Researcher: The target is a PD-(D/E)XK nuclease family transposase from Lactobacillus.

Target sequence: MSFKIKEIYYPEKQKEVKDPKHRERKDVRFDILVEDYKHHLYDVEAQTTDKKDLGWRMRYYSAKMDQRYTLDKGKTYHNMKKAYLIFLCNFDPEGEGRIKYTYHTYEDHNKSKQLQDGLEKIIINGKGIPNGESADQVGLVNLINAPLST

Starting minibinder: MRFSVRYRLDGRSVLVILELDPSGRLRMRVYVGDDDDFDQAYDYDAADVDDDDEDARLFLFVALATLVLRYFMGVPDFTIYVRRRR

Modelled complex:
């Protein structure tokens, strides 16, 4: 039987209620790491509470990537994999209304000189106001905001 | 608004369909199988994707990560690694 997924949606729930006694409150968490075909690494994280600490969390998480994934033992620093750290937020951490904030390190006296450290930090703001984004990008922002806003 | 995401997990095909209605209510349907031969189906409401259902949370977050890479980073091909944290 061929199954056309995009056009067929069943509203009925098919939940199997098995082993409810096996389930207790879980503290098990998952880390998700993405590697593309160029061996660039992406760490995607969610933040549902504005504790005013995203910059500190991004620093901590980037260090974890470097300890574990970006540099193989015995390799020189030029072999470090490029890394992208992406935080999905249901609040606007900068207050500027943009959907996407992107951060790099620049030299203080010449902002055209980016430090080439292979690290890009990105915030996707679920409360962002569209300004040039595609319909798919806007839809994804709304989707990020929905489950994270509980 | 509706997104569909297909990926492989533990040698199985997974299809996640995310649907956000105009009121902001999220629905997630998950199919698991081998290619187009799905043998499992799960239907989740946003309230069902709470801290008590780790599979639903994993399905949702992998789908979100995939969509972010596709639409905001322009990355067509990638491998997702999932690791339990203690």
């Amino acid at each position: 039987m061929s199954f056309k997924i995009k056009e067929i949606y069943y509203p009925e729930k098919q939940k199997e209620v098995k082993d409810p006694k096996h389930r207790e409150r879980k503290d098990v968490r998952f880390d998700i790491l993405v590697e593309d075909y160029k061996h660039h690494l992406y760490d995607v994280e969610a933040q549902t509470t504005d504790k005013k600490d995203l910059g500190w969390r991004m620093r901590y998480y980037s260090a974890k990537m470097d300890q574990r994934y970006t540099l193989d033992k015995g390799k020189t620093y030029h072999n470090m994999k490029k890394a992208y750290l992406i935080f999905l937020c249901n609040f606007d951490p900068e207050g500027e209304g943009r959907i996407k904030y992107t951060y790099h390190t620049y030299e203080d006296h010449n902002k055209s000189k980016q430090l080439q450290d292979g690290l890009e930090k990105i915030i996707i703001n679920g409360k962002g106001i569209p300004n040039g984004e595609s319909a798919d990008q806007v839809g994804l922002v709304n989707l990020i905001n929905a489950p994270l806003s509980t | 608004m509706r997104f569909s995401v297909r990926y492989r997990l533990d040698g199985r095909s997974v299809l996640v369909i995310l649907e956000l209605d105009p009121s902001g209510r999220l629905r997630m349907r998950v199919y698991v199988g081998d290619d187009d031969d799905f043998d499992q189906a799960y239907d989740y409401d946003a309230a069902d994707v709470d801290d008590d259902d780790e599979d639903a949370r994993l399905f949702l977050f992998v789908a979100l990560a995939t969509l972010v890479l596709r639409y905001f980073m322009g990355v067509p091909d990638f491998t997702i690694y999932v690791r339990r944290r203690r």

Modeller: All the structures and effects discussed here are computed predictions, untested by experiment.

Researcher: The first round makes F3Y and A41G in the binder. Its F3 rests on target D136, G139, L140 and L143, while A41 has no steady contact. What is the expected affinity change?

Modeller: None to speak of. The tyrosine keeps most of that packing and hydrogen-bonds to the backbone of target D136 and L140, while the glycine makes no contact. Either ring seems to fit. The starting design remains the template, the best design so far.

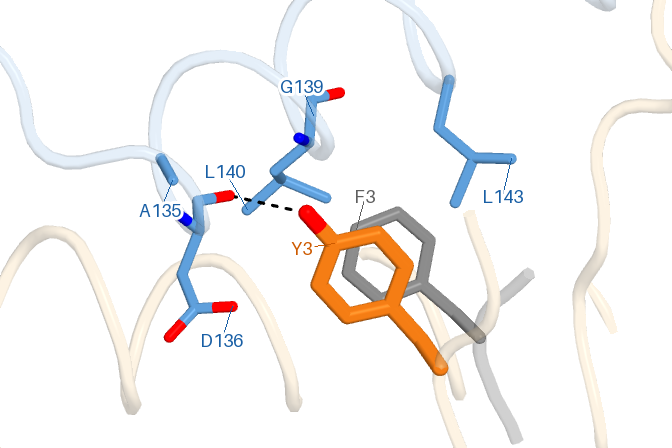
F3Y beside target D136, G139, L140 and L143, with the old side chain gray, the new one orange and target residues blue. Dashes in these pictures mark polar contacts in a single prediction; the text goes by what most predictions agree on, which may be fewer bonds.

Researcher: Binder D48 forms a salt bridge with target K15; binder R6 and D53 have no steady partners. Any binding penalty from R6F, D48E and D53E?

Modeller: None predicted, and no bonus either, so the template stays. The phenylalanine touches target S2 and pairs with the backbone of target F3, but the salt bridge goes, and binder E53 only grazes target D19. Gains and losses may cancel.

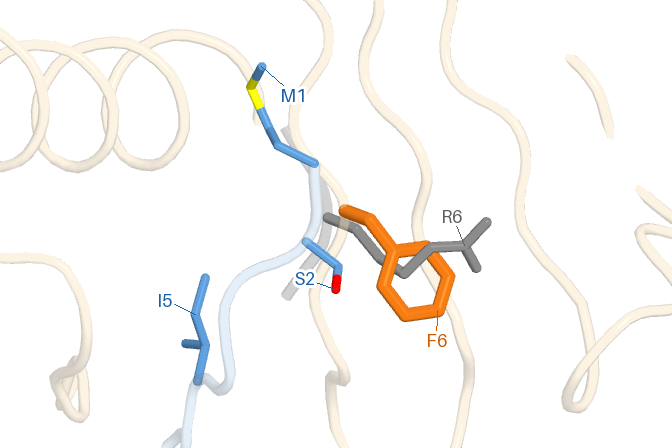
R6F with target M1, S2 and I5.

Researcher: L67, in the binder's helix, lies against target L140. Does L67V raise, lower or preserve binding?

Modeller: It lowers predicted binding. Valine still reaches L140, but the binder shifts, and its F3 and Y71 lose their packing against target D136. A shorter, beta-branched residue probably suits this helical site less well.

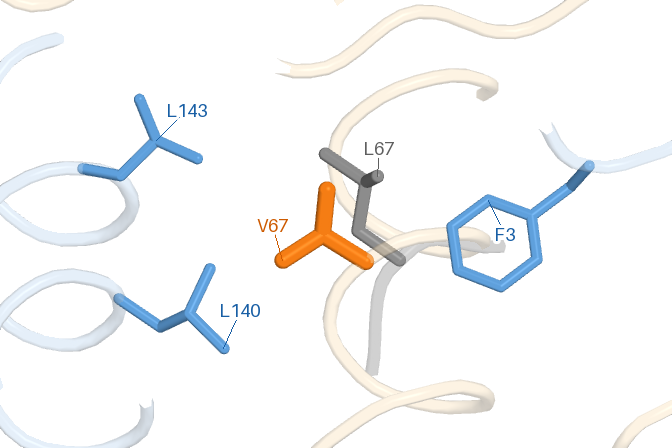
L67V with target F3, L140 and L143.

Researcher: R83, on the binder's fifth strand, makes a backbone hydrogen bond and a salt bridge with target D31, bonds to target Y69 and lies near target R68. What is the expected affinity change for R83F?

Modeller: A predicted increase, making this the template. The ring keeps the backbone bond and nestles among target I8, Y10, D31, L33 and Y69. Covering this largely hydrophobic patch and removing repulsion from R68 probably outweigh the lost salt bridge.

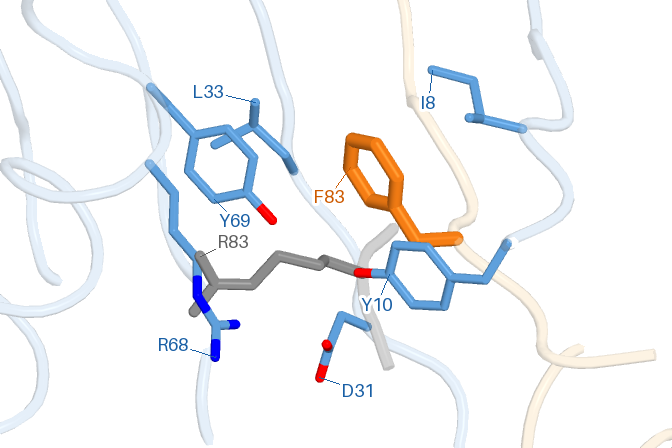
R83F with target I8, Y10, D31, L33, R68 and Y69.

Researcher: Binder helix residue L69 touches target V34 and Y42, and strand residue Y81 contacts target K6, L33 and E35. Any penalty from L69E with Y81F?

Modeller: Yes, a large predicted penalty. The pose moves, the glutamate pairs with target K4 while still touching Y42, and the phenylalanine retains only K6. Charge in a hydrophobic site and the lost hydrogen bonds to L33 and E35 could both contribute.

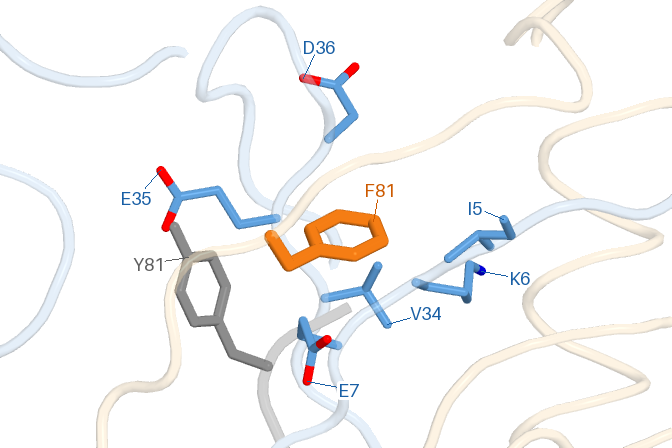
Y81F with target K6, V34 and E35, the old binder overlaid on the new pose.

Researcher: Along the binder's helix, F61 touches target F30 and I32, L69 touches target V34 and Y42, and M73 touches target Y42, Y84, I86 and I122. Do F61A, L69D and M73L raise, lower or preserve binding?

Modeller: They lower it sharply in the prediction. In a shifted pose, alanine keeps only I32, aspartate has no steady partner, and leucine keeps Y84 and I122. Lost hydrophobic packing is the likely cause, though no substitution can be singled out.

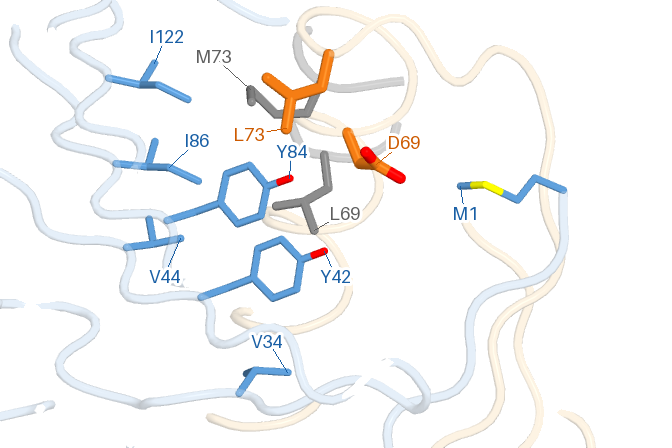
M73L and L69D with target V34, Y42, Y84, I86 and I122.

Researcher: Binder F3, on the first strand, still meets target D136, G139, L140 and L143. What is the expected affinity change for F3V?

Modeller: A decrease is predicted. Valine makes no steady contact, and binder L18 loses target L143. Since tyrosine was tolerated, this site seems to need the reach of a large ring.

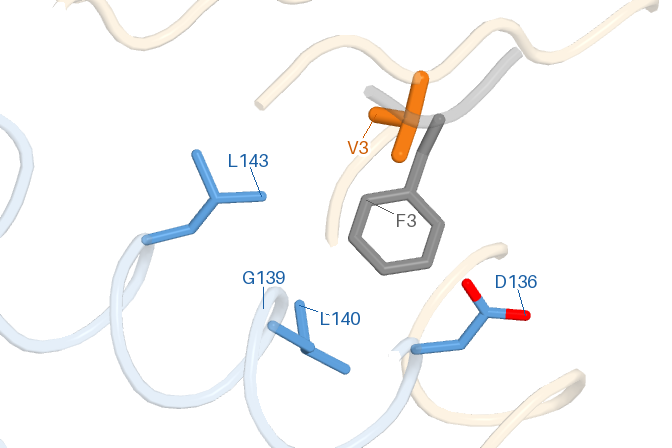
F3V with target D136, G139, L140 and L143.

Researcher: Binder R8 grazes target I5, L18 on the second strand touches target L143, and helical R70 touches target M1. Any penalty from R8W, L18S and R70H?

Modeller: Yes, a computed penalty. Tryptophan meets target E7 and histidine target F3, but serine holds nothing and the pose changes. Losing the leucine's packing may matter, although this round does not isolate it.

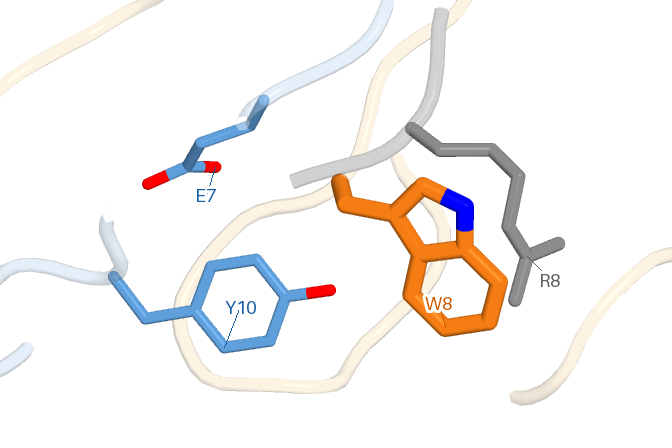
R8W with target E7 and Y10, the old binder overlaid on the new pose.

Researcher: F78, on the binder's fifth strand, sits against target F3, V34 and D36 and pairs with the backbone of target K4. Does F78I raise, lower or preserve binding?

Modeller: It lowers modelled binding. Isoleucine only brushes target F3 and V34, and the binder shifts, its V5 and Y7 losing target F3. The ring probably helps hold the target's N-terminal strand in place.

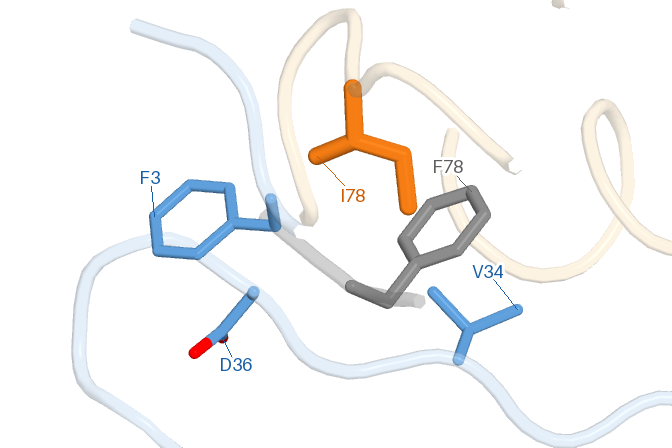
F78I with target F3, V34 and D36, the old binder overlaid on the new pose.

Researcher: In the binder's helix, L64 grazes target L88 and Y71 contacts target D136 and Q137. Loop residue V75 touches target D36 and Y42. What is the expected affinity change for L64F, Y71K and V75S?

Modeller: A large predicted decrease. Phenylalanine reaches target L140, L143 and P147, and lysine adds a salt bridge to D136, but serine merely skims target F3. Losing the valine's packing or the tyrosine's ring may outweigh those gains.

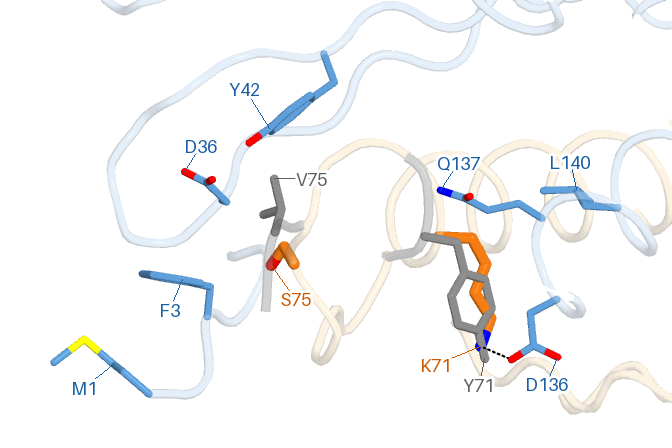
Y71K and V75S with target D36, Y42, D136, Q137 and L140.

Researcher: Binder F3 and L67 lean on the target helix around L140. Binder I80 touches target F3 and pairs with the backbone of target K4 and K6. Any penalty from F3V, L67K and I80S?

Modeller: Yes, a penalty is predicted. The pose shifts, leaving valine on target L143, lysine on L140 and serine on K4, without those backbone bonds. F3V was unfavorable alone, so the share of the other two is unclear.

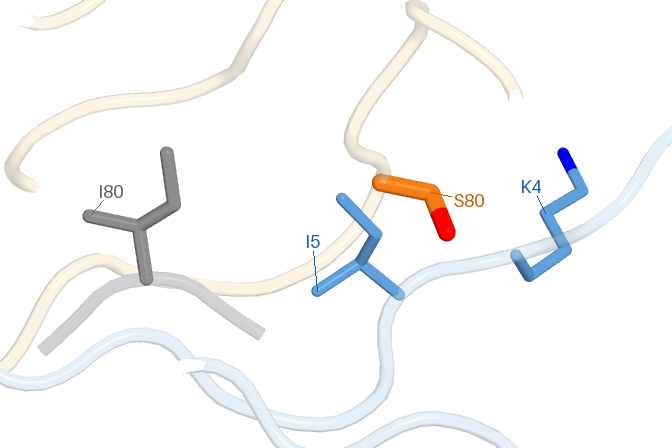
I80S with target K4 and I5, the old binder overlaid on the new pose.

Researcher: Binder loop residue D10 lies near the like charge of target E7, and helical T66 touches target M1 and F3. Do D10H and T66Y raise, lower or preserve binding?

Modeller: They raise predicted binding, and both join R83F in the template. Histidine touches and hydrogen-bonds to E7, while tyrosine keeps the threonine's partners. Relief of repulsion, a broader packing surface or both could be responsible.

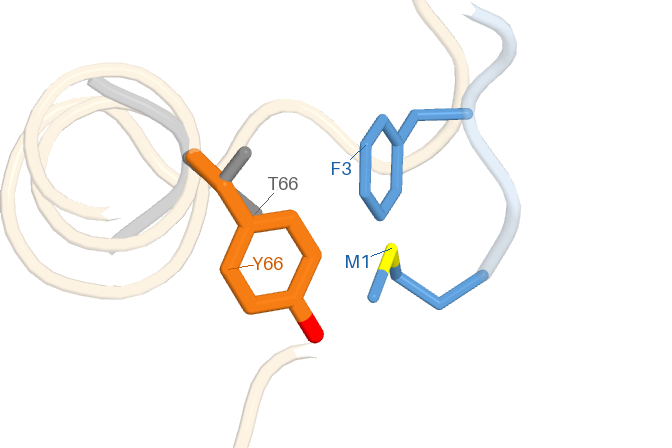
T66Y with target M1 and F3.

Researcher: Binder Y71 rests on target D136 and has a backbone hydrogen bond with target Q137. What is the expected affinity change for Y71M?

Modeller: A computed decrease. Methionine keeps both contacts and adds target L140, so its own contacts don't explain the result. Elsewhere, binder F61 loses target F30 and binder M73 loses target Y42, which may contribute.

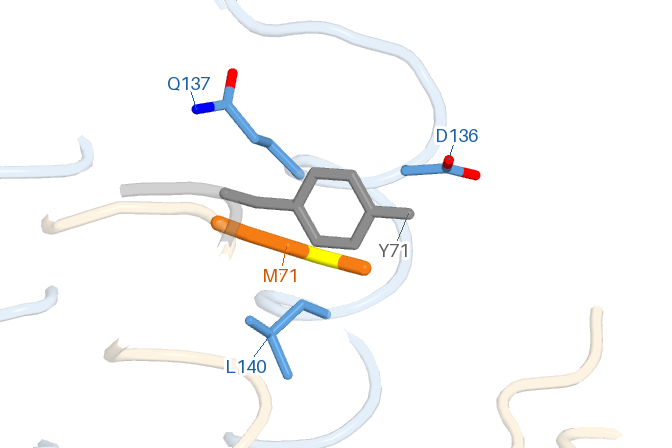
Y71M with target D136, Q137 and L140.

Researcher: V82, on the binder's fifth strand, pairs with the backbone of target K6 and I8. Any penalty from V82A?

Modeller: Yes, a large one in the prediction. The pose moves, the pairing disappears, and alanine only grazes target D31 and I32. Alanine could form the same backbone bonds, so valine's stronger preference for strands may be what sustains them.

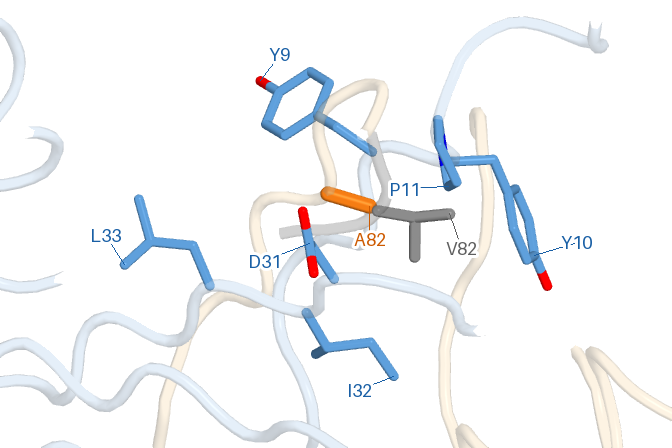
V82A with target Y9, Y10, D31 and I32, the old binder overlaid on the new pose.

Researcher: Binder Y71 contacts target D136 and Q137, and binder I80 contacts target F3, K4 and K6. Does Y71M with I80M raise, lower or preserve binding?

Modeller: It greatly lowers predicted binding. Binder M71 behaves as before, while M80 touches target F3, I32 and V34 but loses the backbone bond to K4. The drop exceeds that for Y71M alone, suggesting that a beta-branched residue helps at position 80 too.

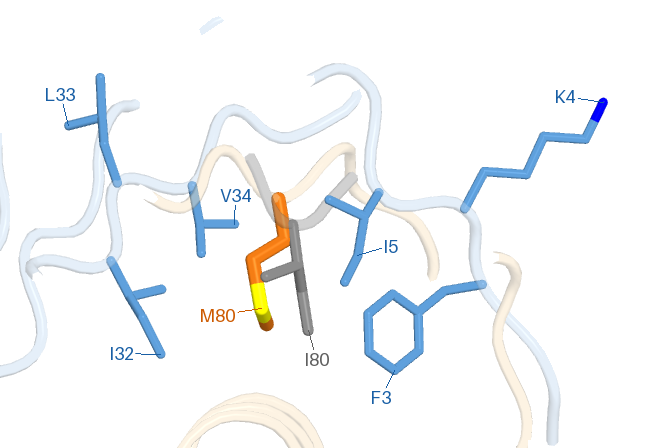
I80M with target F3, K4, I32 and V34.

Researcher: L9, on the binder's first strand, touches target E7. In its helix, E54 touches target V28, R29 and F30, and F61 touches target F30 and A46. What is the expected affinity change for L9D, E54D and F61M?

Modeller: A predicted increase, so all three enter the template. Binder D54 forms a salt bridge with R29, and binder L58 gains target I32. Yet D9 sits near the like charge of target E7, and the methionine only brushes target I32, V44, E45 and A46. The salt bridge is a plausible contributor, but no substitution is isolated.

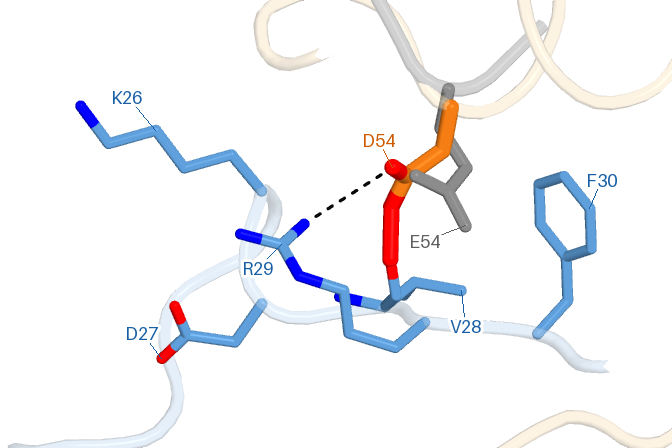
E54D with target V28, R29 and F30.

Researcher: Which design is best overall?

Modeller: The one carrying L9D, D10H, E54D, F61M, T66Y and R83F. It is predicted to bind far better than the start, with a confidently modelled interface.

Final sequence: MRFSVRYRDHGRSVLVILELDPSGRLRMRVYVGDDDDFDQAYDYDAADVDDDDDDARLFLMVALAYLVLRYFMGVPDFTIYVFRRR

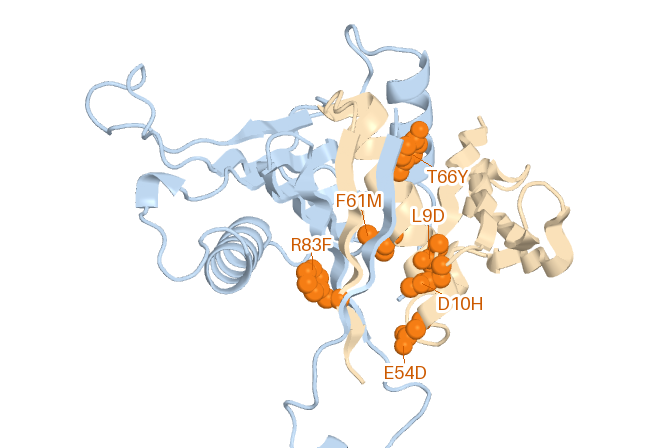
The whole final complex, with the target pale blue, the binder pale orange and side chains that differ from the start as orange spheres.

Researcher: What does this target want from a binder?

Modeller: The predictions favor a binder strand, roughly positions 78 to 85, that pairs with the target's N-terminal strand on one side and its R29 to E35 stretch on the other. They favor aromatic rings at binder positions 78 and 83, and beta-branched residues at 80 and 82.

They also favor a hydrophobic helix face, with binder L67 on target L140, L69 on target V34 and Y42, M73 near target Y84 and I86, and tyrosine at 71. Binder position 3 does best with a ring that reaches target L140 and L143. Histidine near target E7, tyrosine over target F3 and aspartate near target R29 appear useful, though each arrived with other substitutions.

The predictions argue against shrinking the hydrophobic anchors or disturbing the strand pairing and, less certainly, against an acidic residue at binder position 69. New contacts elsewhere often fail to make up for those losses.